A nanobody against an XRE-family helix-turn-helix domain

The nanobody covers a patch where two helical stretches and their adjoining loops come together on the XRE-family helix-turn-helix domain of a DNA-binding transcriptional regulator from Caminicella sporogenes. Leucine, isoleucine and phenylalanine side chains form a hydrophobic centre, with acids and lysines around the rim. All structures and binding effects described here are computed, and none has been measured.

Target sequence: MNINLKTLRLAGKISIKDMAKLLNISPITYSRKENGKYPFTQYEINKIIDFFEKPYEKIFNTQRHETKQEDINKLA

Starting nanobody: QVQLVESGGGLVQAGGSLRLSCAASGRLGSTLVIGWFRQAPGKEREIVGAISWAGGVTYYADSVRGRVTISRDYAQNTVYLQMNSLKPEDTAVYYCAAVDKLSLRAMMEESEYDYWGQGTQVTVSS

Numbering is sequential along each chain, without an antibody scheme. Initially, CDR3 sets L102 against target L22 and F51, and L104 against I14, F51 and F52. K101 and R105 form salt bridges with target E53. In CDR2, V57 lies on target D18, K21 and L22, while framework D62 pairs with target K13. Each variant is compared with its parent, the best design so far.

S103F and L104N, both in CDR3, are predicted to impair binding severely. In the parent, S103 hydrogen-bonds to target E53, and L104 combines hydrophobic contacts with a backbone hydrogen bond to target F51. The variant cannot be placed reliably. Phenylalanine lacks the hydroxyl and asparagine brings a polar amide to a greasy site, so either could be responsible.

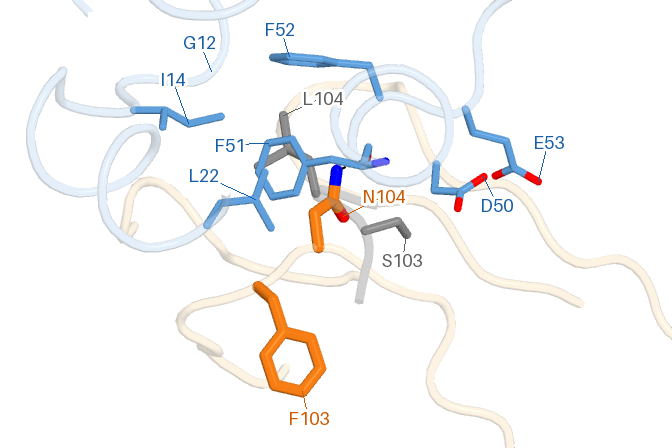
L104N and S103F near target I14, F51, F52 and E53, with old side chains gray, new ones orange and target residues blue. Here and below, any dashes link polar atoms that lie close in one sampled model; some don't hold up in repeat predictions, and the text doesn't count them.

With G55L in CDR2 and L102Q and L104V in CDR3, predicted binding is much weaker. G55 only grazes target K21, whereas both leucines rest on target F51. No convincing complex emerges. Making one leucine polar and shortening the other probably leaves the hydrophobic centre poorly covered.

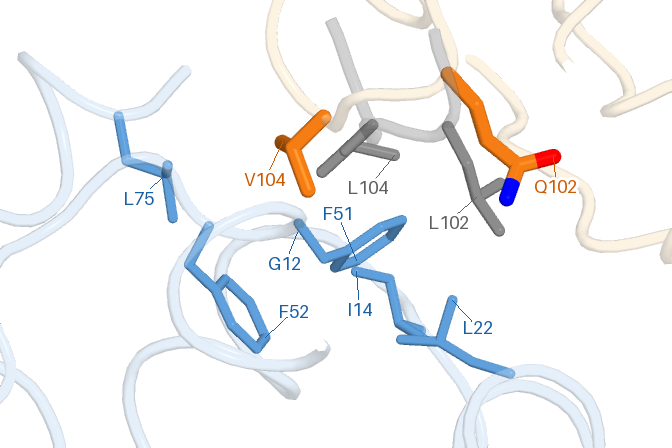
L104V and L102Q beside target I14, L22, F51 and F52.

Pairing G56R in CDR2 with M107F in CDR3 is predicted to be strongly deleterious. G56 sits at the edge of target D18 and K21, and M107 touches target F51. The new arrangement is uncertain, but arginine could repel K21, and a rigid ring may not fit where flexible methionine does.

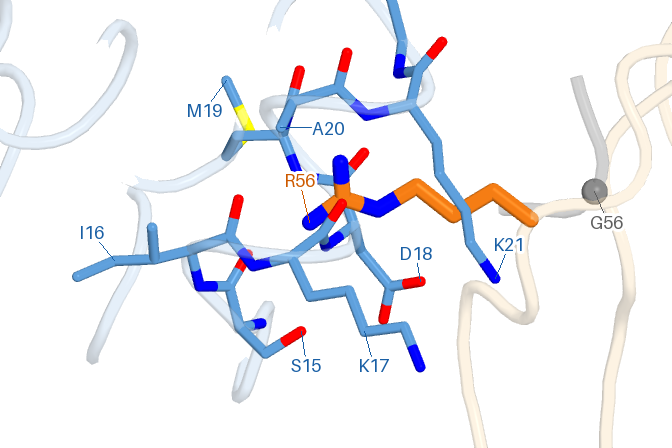
G56R overlaid on the parent's pose, near target D18 and K21.

The combination of G56Y and T58D in CDR2 with R105K in CDR3 is predicted to destabilize the complex greatly. The parent's T58 backbone hydrogen-bonds to target D18, and R105 pairs with target E53. Without a dependable model of the variant, I can only suspect that aspartate repels D18 or that tyrosine crowds the rim.

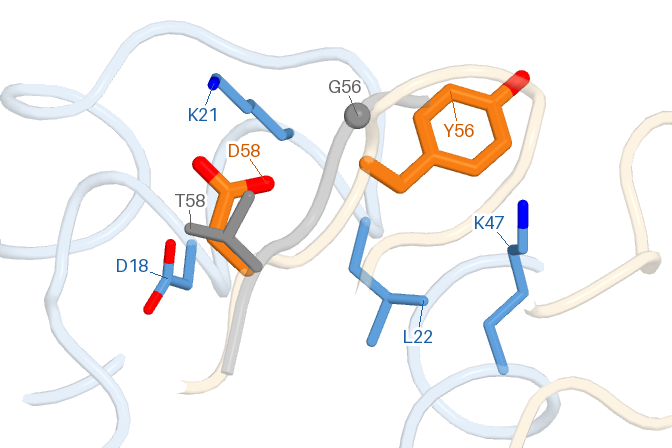
G56Y and T58D with target D18, K21 and L22.

A variant carrying G55I and V57I in CDR2 and S103T in CDR3 is predicted to bind more tightly. I55 reaches target L22, which glycine did not, and I57 keeps D18 and L22 while leaving K21. T103 stays against target E53 but gives up serine's hydrogen bond and its contact with F51. Elsewhere, L104 gains target G12, framework R65 meets target K13, and L102 leaves L22. Better hydrophobic cover of L22 by CDR2 is a plausible explanation. This variant becomes the parent.

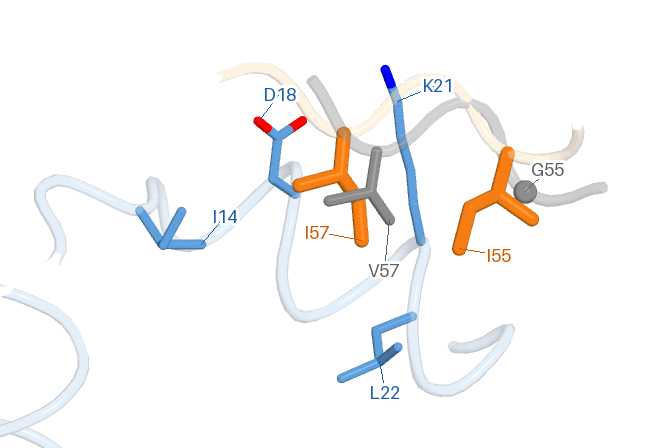
V57I and G55I beside target I14, D18, K21 and L22.

Y59D in CDR2 together with L102Y in CDR3 gives far weaker predicted binding. Y59 only brushes target G12, while L102 leans on target F51, and the variant finds no well-defined position. Tyrosine may be too bulky at 102, though the new charge at 59 could also matter.

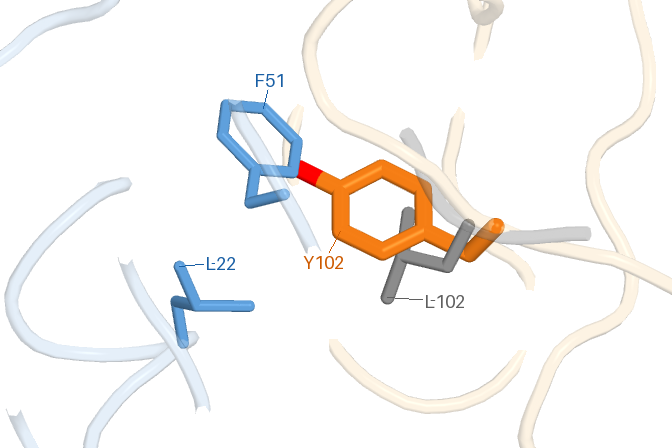
L102Y overlaid on the parent's pose, with target L22 and F51.

T31D in CDR1, with T103S, M108Q and E110L in CDR3, is predicted to be about neutral. S103 recovers target F51 and the hydrogen bond to E53. Unlike methionine, Q108 engages the target, hydrogen-bonding to the G12 backbone. Meanwhile R105 loses its salt bridge and M107 leaves F51, so gains and losses may cancel. Positions 31 and 110 make no steady contact before or after. The parent is retained.

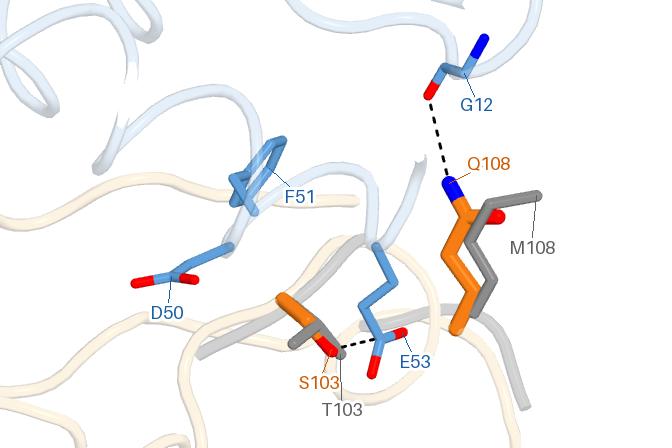
T103S and M108Q with target G12, F51 and E53.

Introducing I57Y in CDR2 with L102Y and M108F in CDR3 is predicted to impair binding greatly. Aromatic rings replace the isoleucine on target D18 and L22, the leucine on target F51, and a methionine with no regular partner. Crowding seems a reasonable guess, but the modelled placement is too uncertain to show it.

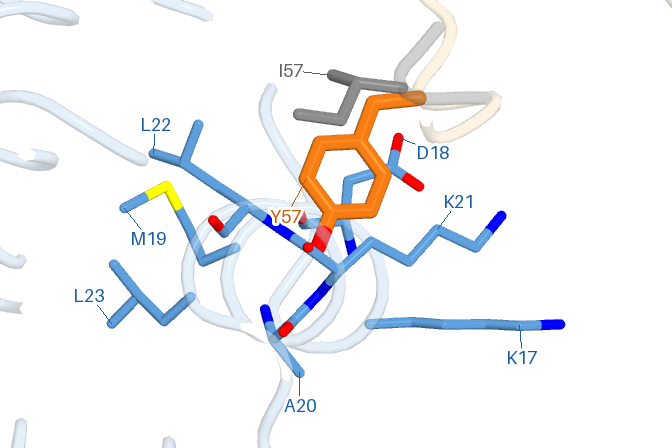
I57Y overlaid on the parent's pose, near target D18, K21 and L22.

The CDR3 pair T103D and R105W is predicted to bind far more weakly. Both original residues face target E53, threonine resting against it and arginine forming a salt bridge. No trustworthy geometry results. Adding an acid beside E53 while removing a positive charge probably makes the local electrostatics unfavorable.

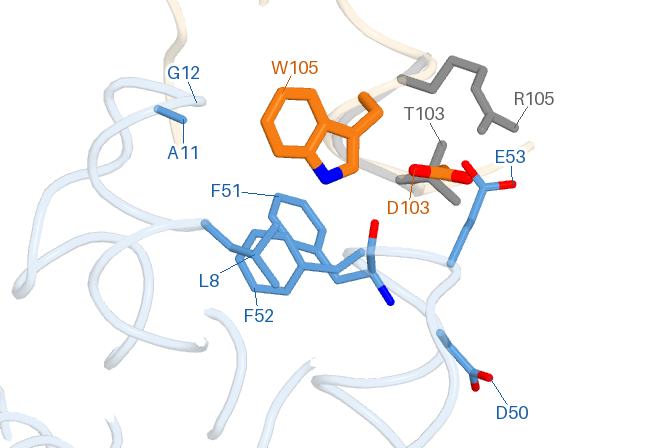
R105W and T103D overlaid on the parent's pose, near target F51, F52 and E53.

Y59S in CDR2 and M108Q in CDR3 are together predicted to stabilize the complex. Serine gives up tyrosine's glancing contact with target G12, and Q108 again hydrogen-bonds to the G12 backbone, a natural partner for an amide. The T58 hydrogen bond and the M107 contact with F51 are lost. Since Q108 also appeared in the neutral variant, its bond may not be the whole explanation. Both mutations are carried forward.

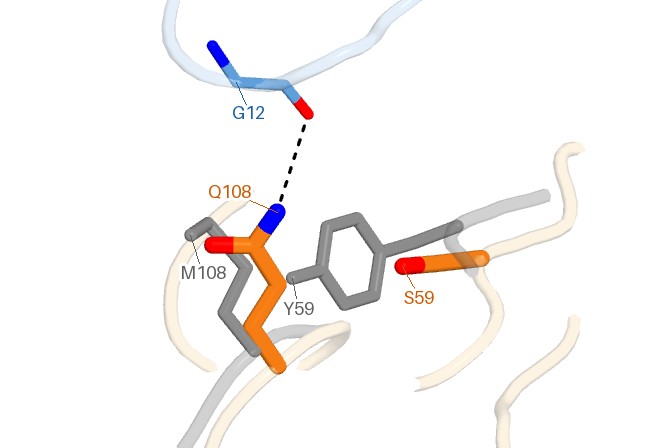
M108Q and Y59S with target G12.

When G56E in CDR2 is combined with D100S, E110I and E112Q in CDR3, predicted binding is stronger. Where glycine barely reached target K21, E56 hydrogen-bonds to it through its own backbone. The other mutated positions have no steady target contact in either form, and R105 loses its salt bridge to target E53. An acid near K21 may help, as may removing acids from the loop that approaches E53, but the contacts do not settle this. This is the new parent.

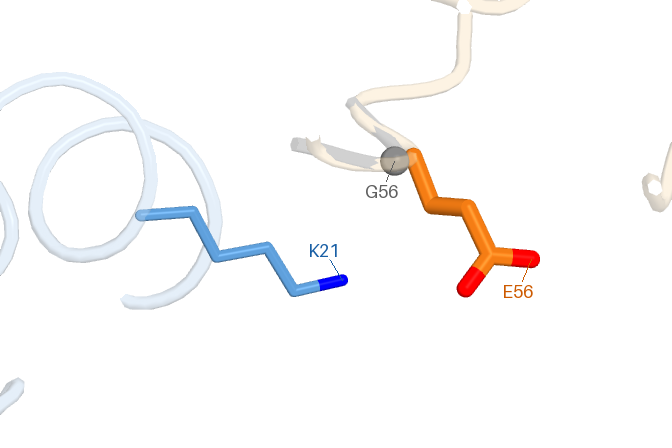
G56E beside target K21.

I55S in CDR2 with L102S and T103K in CDR3 is predicted to be highly deleterious. The parent's side chains lie on target L22, F51 and E53 respectively, and the variant has no credible docking. Lysine might complement E53, but the small polar serines probably sacrifice too much hydrophobic contact.

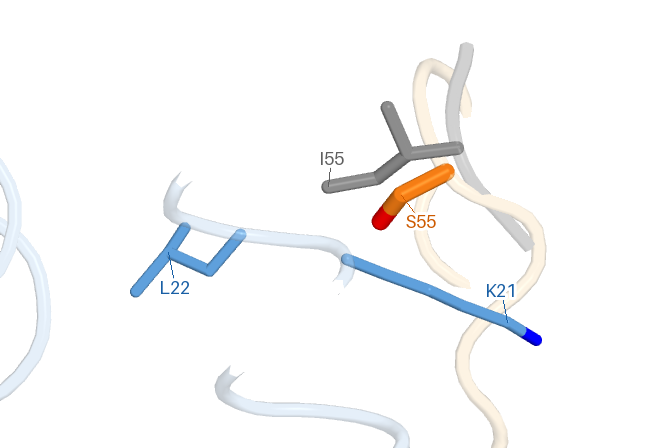
I55S overlaid on the parent's pose, with target K21 and L22.

For T103A and L104F in CDR3, the prediction is much weaker binding. A103 still touches target E53. F104 keeps target G12, I14 and F51, including the backbone hydrogen bond, but loses F52, and Q108 no longer bonds to G12. The ring may seat less well than leucine, suggesting that shape matters as well as hydrophobicity, although alanine's share is unknown.

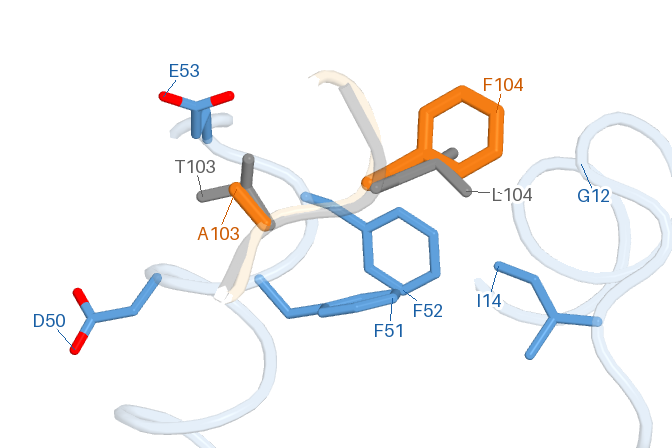
L104F and T103A among target G12, I14, F51, F52 and E53.

I55E in CDR2, alongside T103S and Q112E in CDR3, is predicted to impair binding. Position 55 trades its contact with target L22 for a salt bridge to target K47. S103 adds target F51, R105 regains its bridge to E53, and residue 112 remains without a steady partner. The added ion pairs apparently do not make up for the lost hydrophobic contact or the extra negative charge.

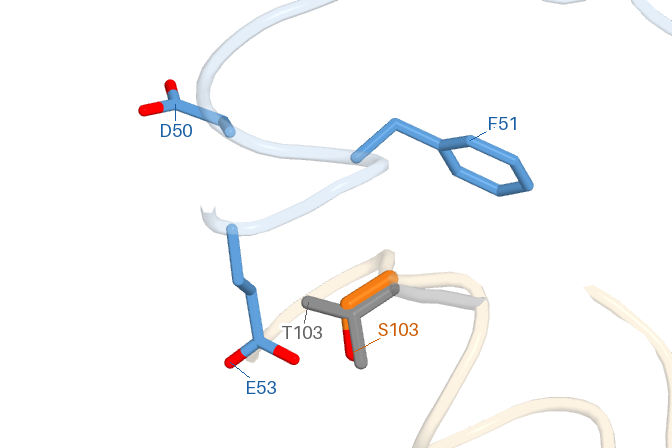
T103S beside target D50, F51 and E53.

A variant with I55E and E56G in CDR2 and Q108M and I110P in CDR3 is predicted to destabilize the complex severely. It alters the residues that contact target L22, K21 and G12, and puts proline at a noncontacting position, where it could distort the loop. Its placement is unreliable, and these effects cannot be separated.

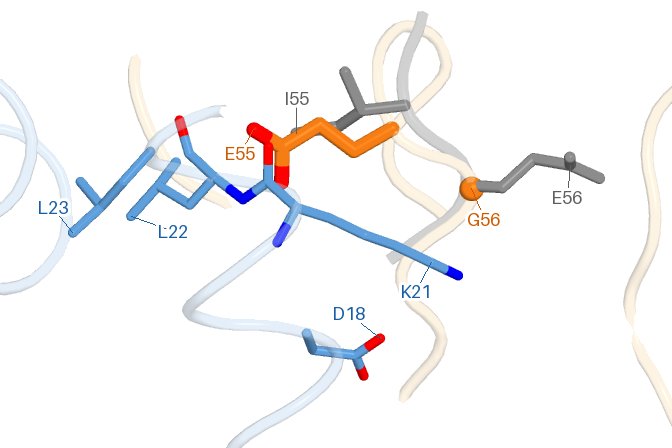
I55E and E56G overlaid on the parent's pose, near target K21 and L22.

Making I57T and T58I in CDR2 with L102N and L104D in CDR3 leaves predicted binding far weaker. In the parent, I57 covers target D18, K21 and L22, T58 skims D18, and both leucines meet target F51. The model gives no firm arrangement. Burying an amide and especially a carboxylate against the hydrophobic centre would likely be costly.

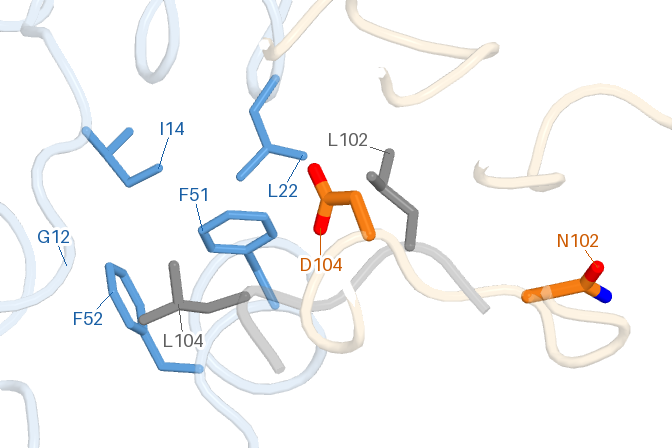
L104D and L102N overlaid on the parent's pose, with target I14, L22, F51 and F52.

I55G and S59Y in CDR2, with T103S and Q108R in CDR3, are predicted to impair binding sharply. The side chains that met target L22 and G12 are removed or replaced, and no reliable complex is obtained. Glycine, tyrosine and serine all occupied these positions at the start, which casts suspicion on arginine near G12 and neighbouring K13, but the reversions may also undo earlier gains.

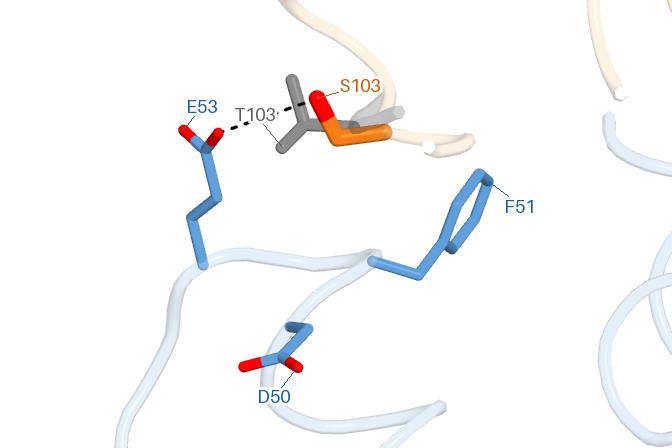
T103S with target D50, F51 and E53.

The best design overall is the variant that introduced E56. It carries G55I, G56E, V57I, Y59S, D100S, S103T, M108Q, E110I and E112Q, has a confidently modelled interface, and is predicted to bind far more tightly than the starting nanobody.

Final nanobody: QVQLVESGGGLVQAGGSLRLSCAASGRLGSTLVIGWFRQAPGKEREIVGAISWAIEITSYADSVRGRVTISRDYAQNTVYLQMNSLKPEDTAVYYCAAVSKLTLRAMQEISQYDYWGQGTQVTVSS

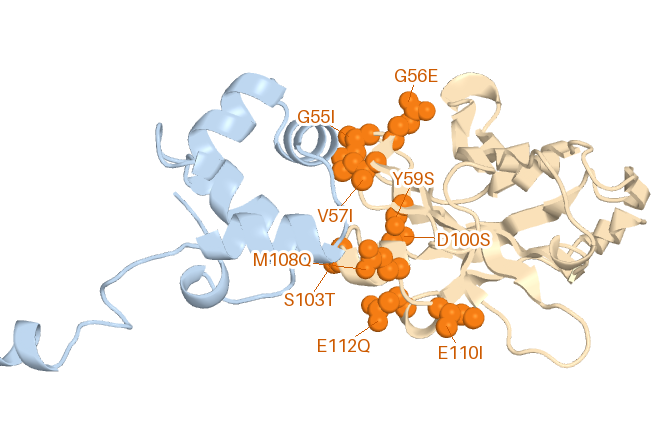
The whole final complex, with the target pale blue, the nanobody pale orange and side chains that differ from the start as orange spheres.

Because mutations always came in groups, preferences at single positions remain inferences. The predictions favor aliphatic cover of the hydrophobic centre: binder L104 against target G12, I14, F51 and F52, with its backbone bond to F51, L102 on F51, and isoleucines at 55 and 57 over L22. Around the rim they favor binder E56 by target K21, a small hydroxyl side chain at 103 by E53, and a glutamine at 108 that reaches the G12 backbone. Binder D62 and K101 retain salt bridges to target K13 and E53 but were never varied, while the R105 bridge appears dispensable.

The predictions argue against polar, shorter or aromatic replacements for either leucine, bulky rings at 56 and 57, and large or charged residues at 103. They also discourage giving up hydrophobic contact with target L22 for a salt bridge at the edge.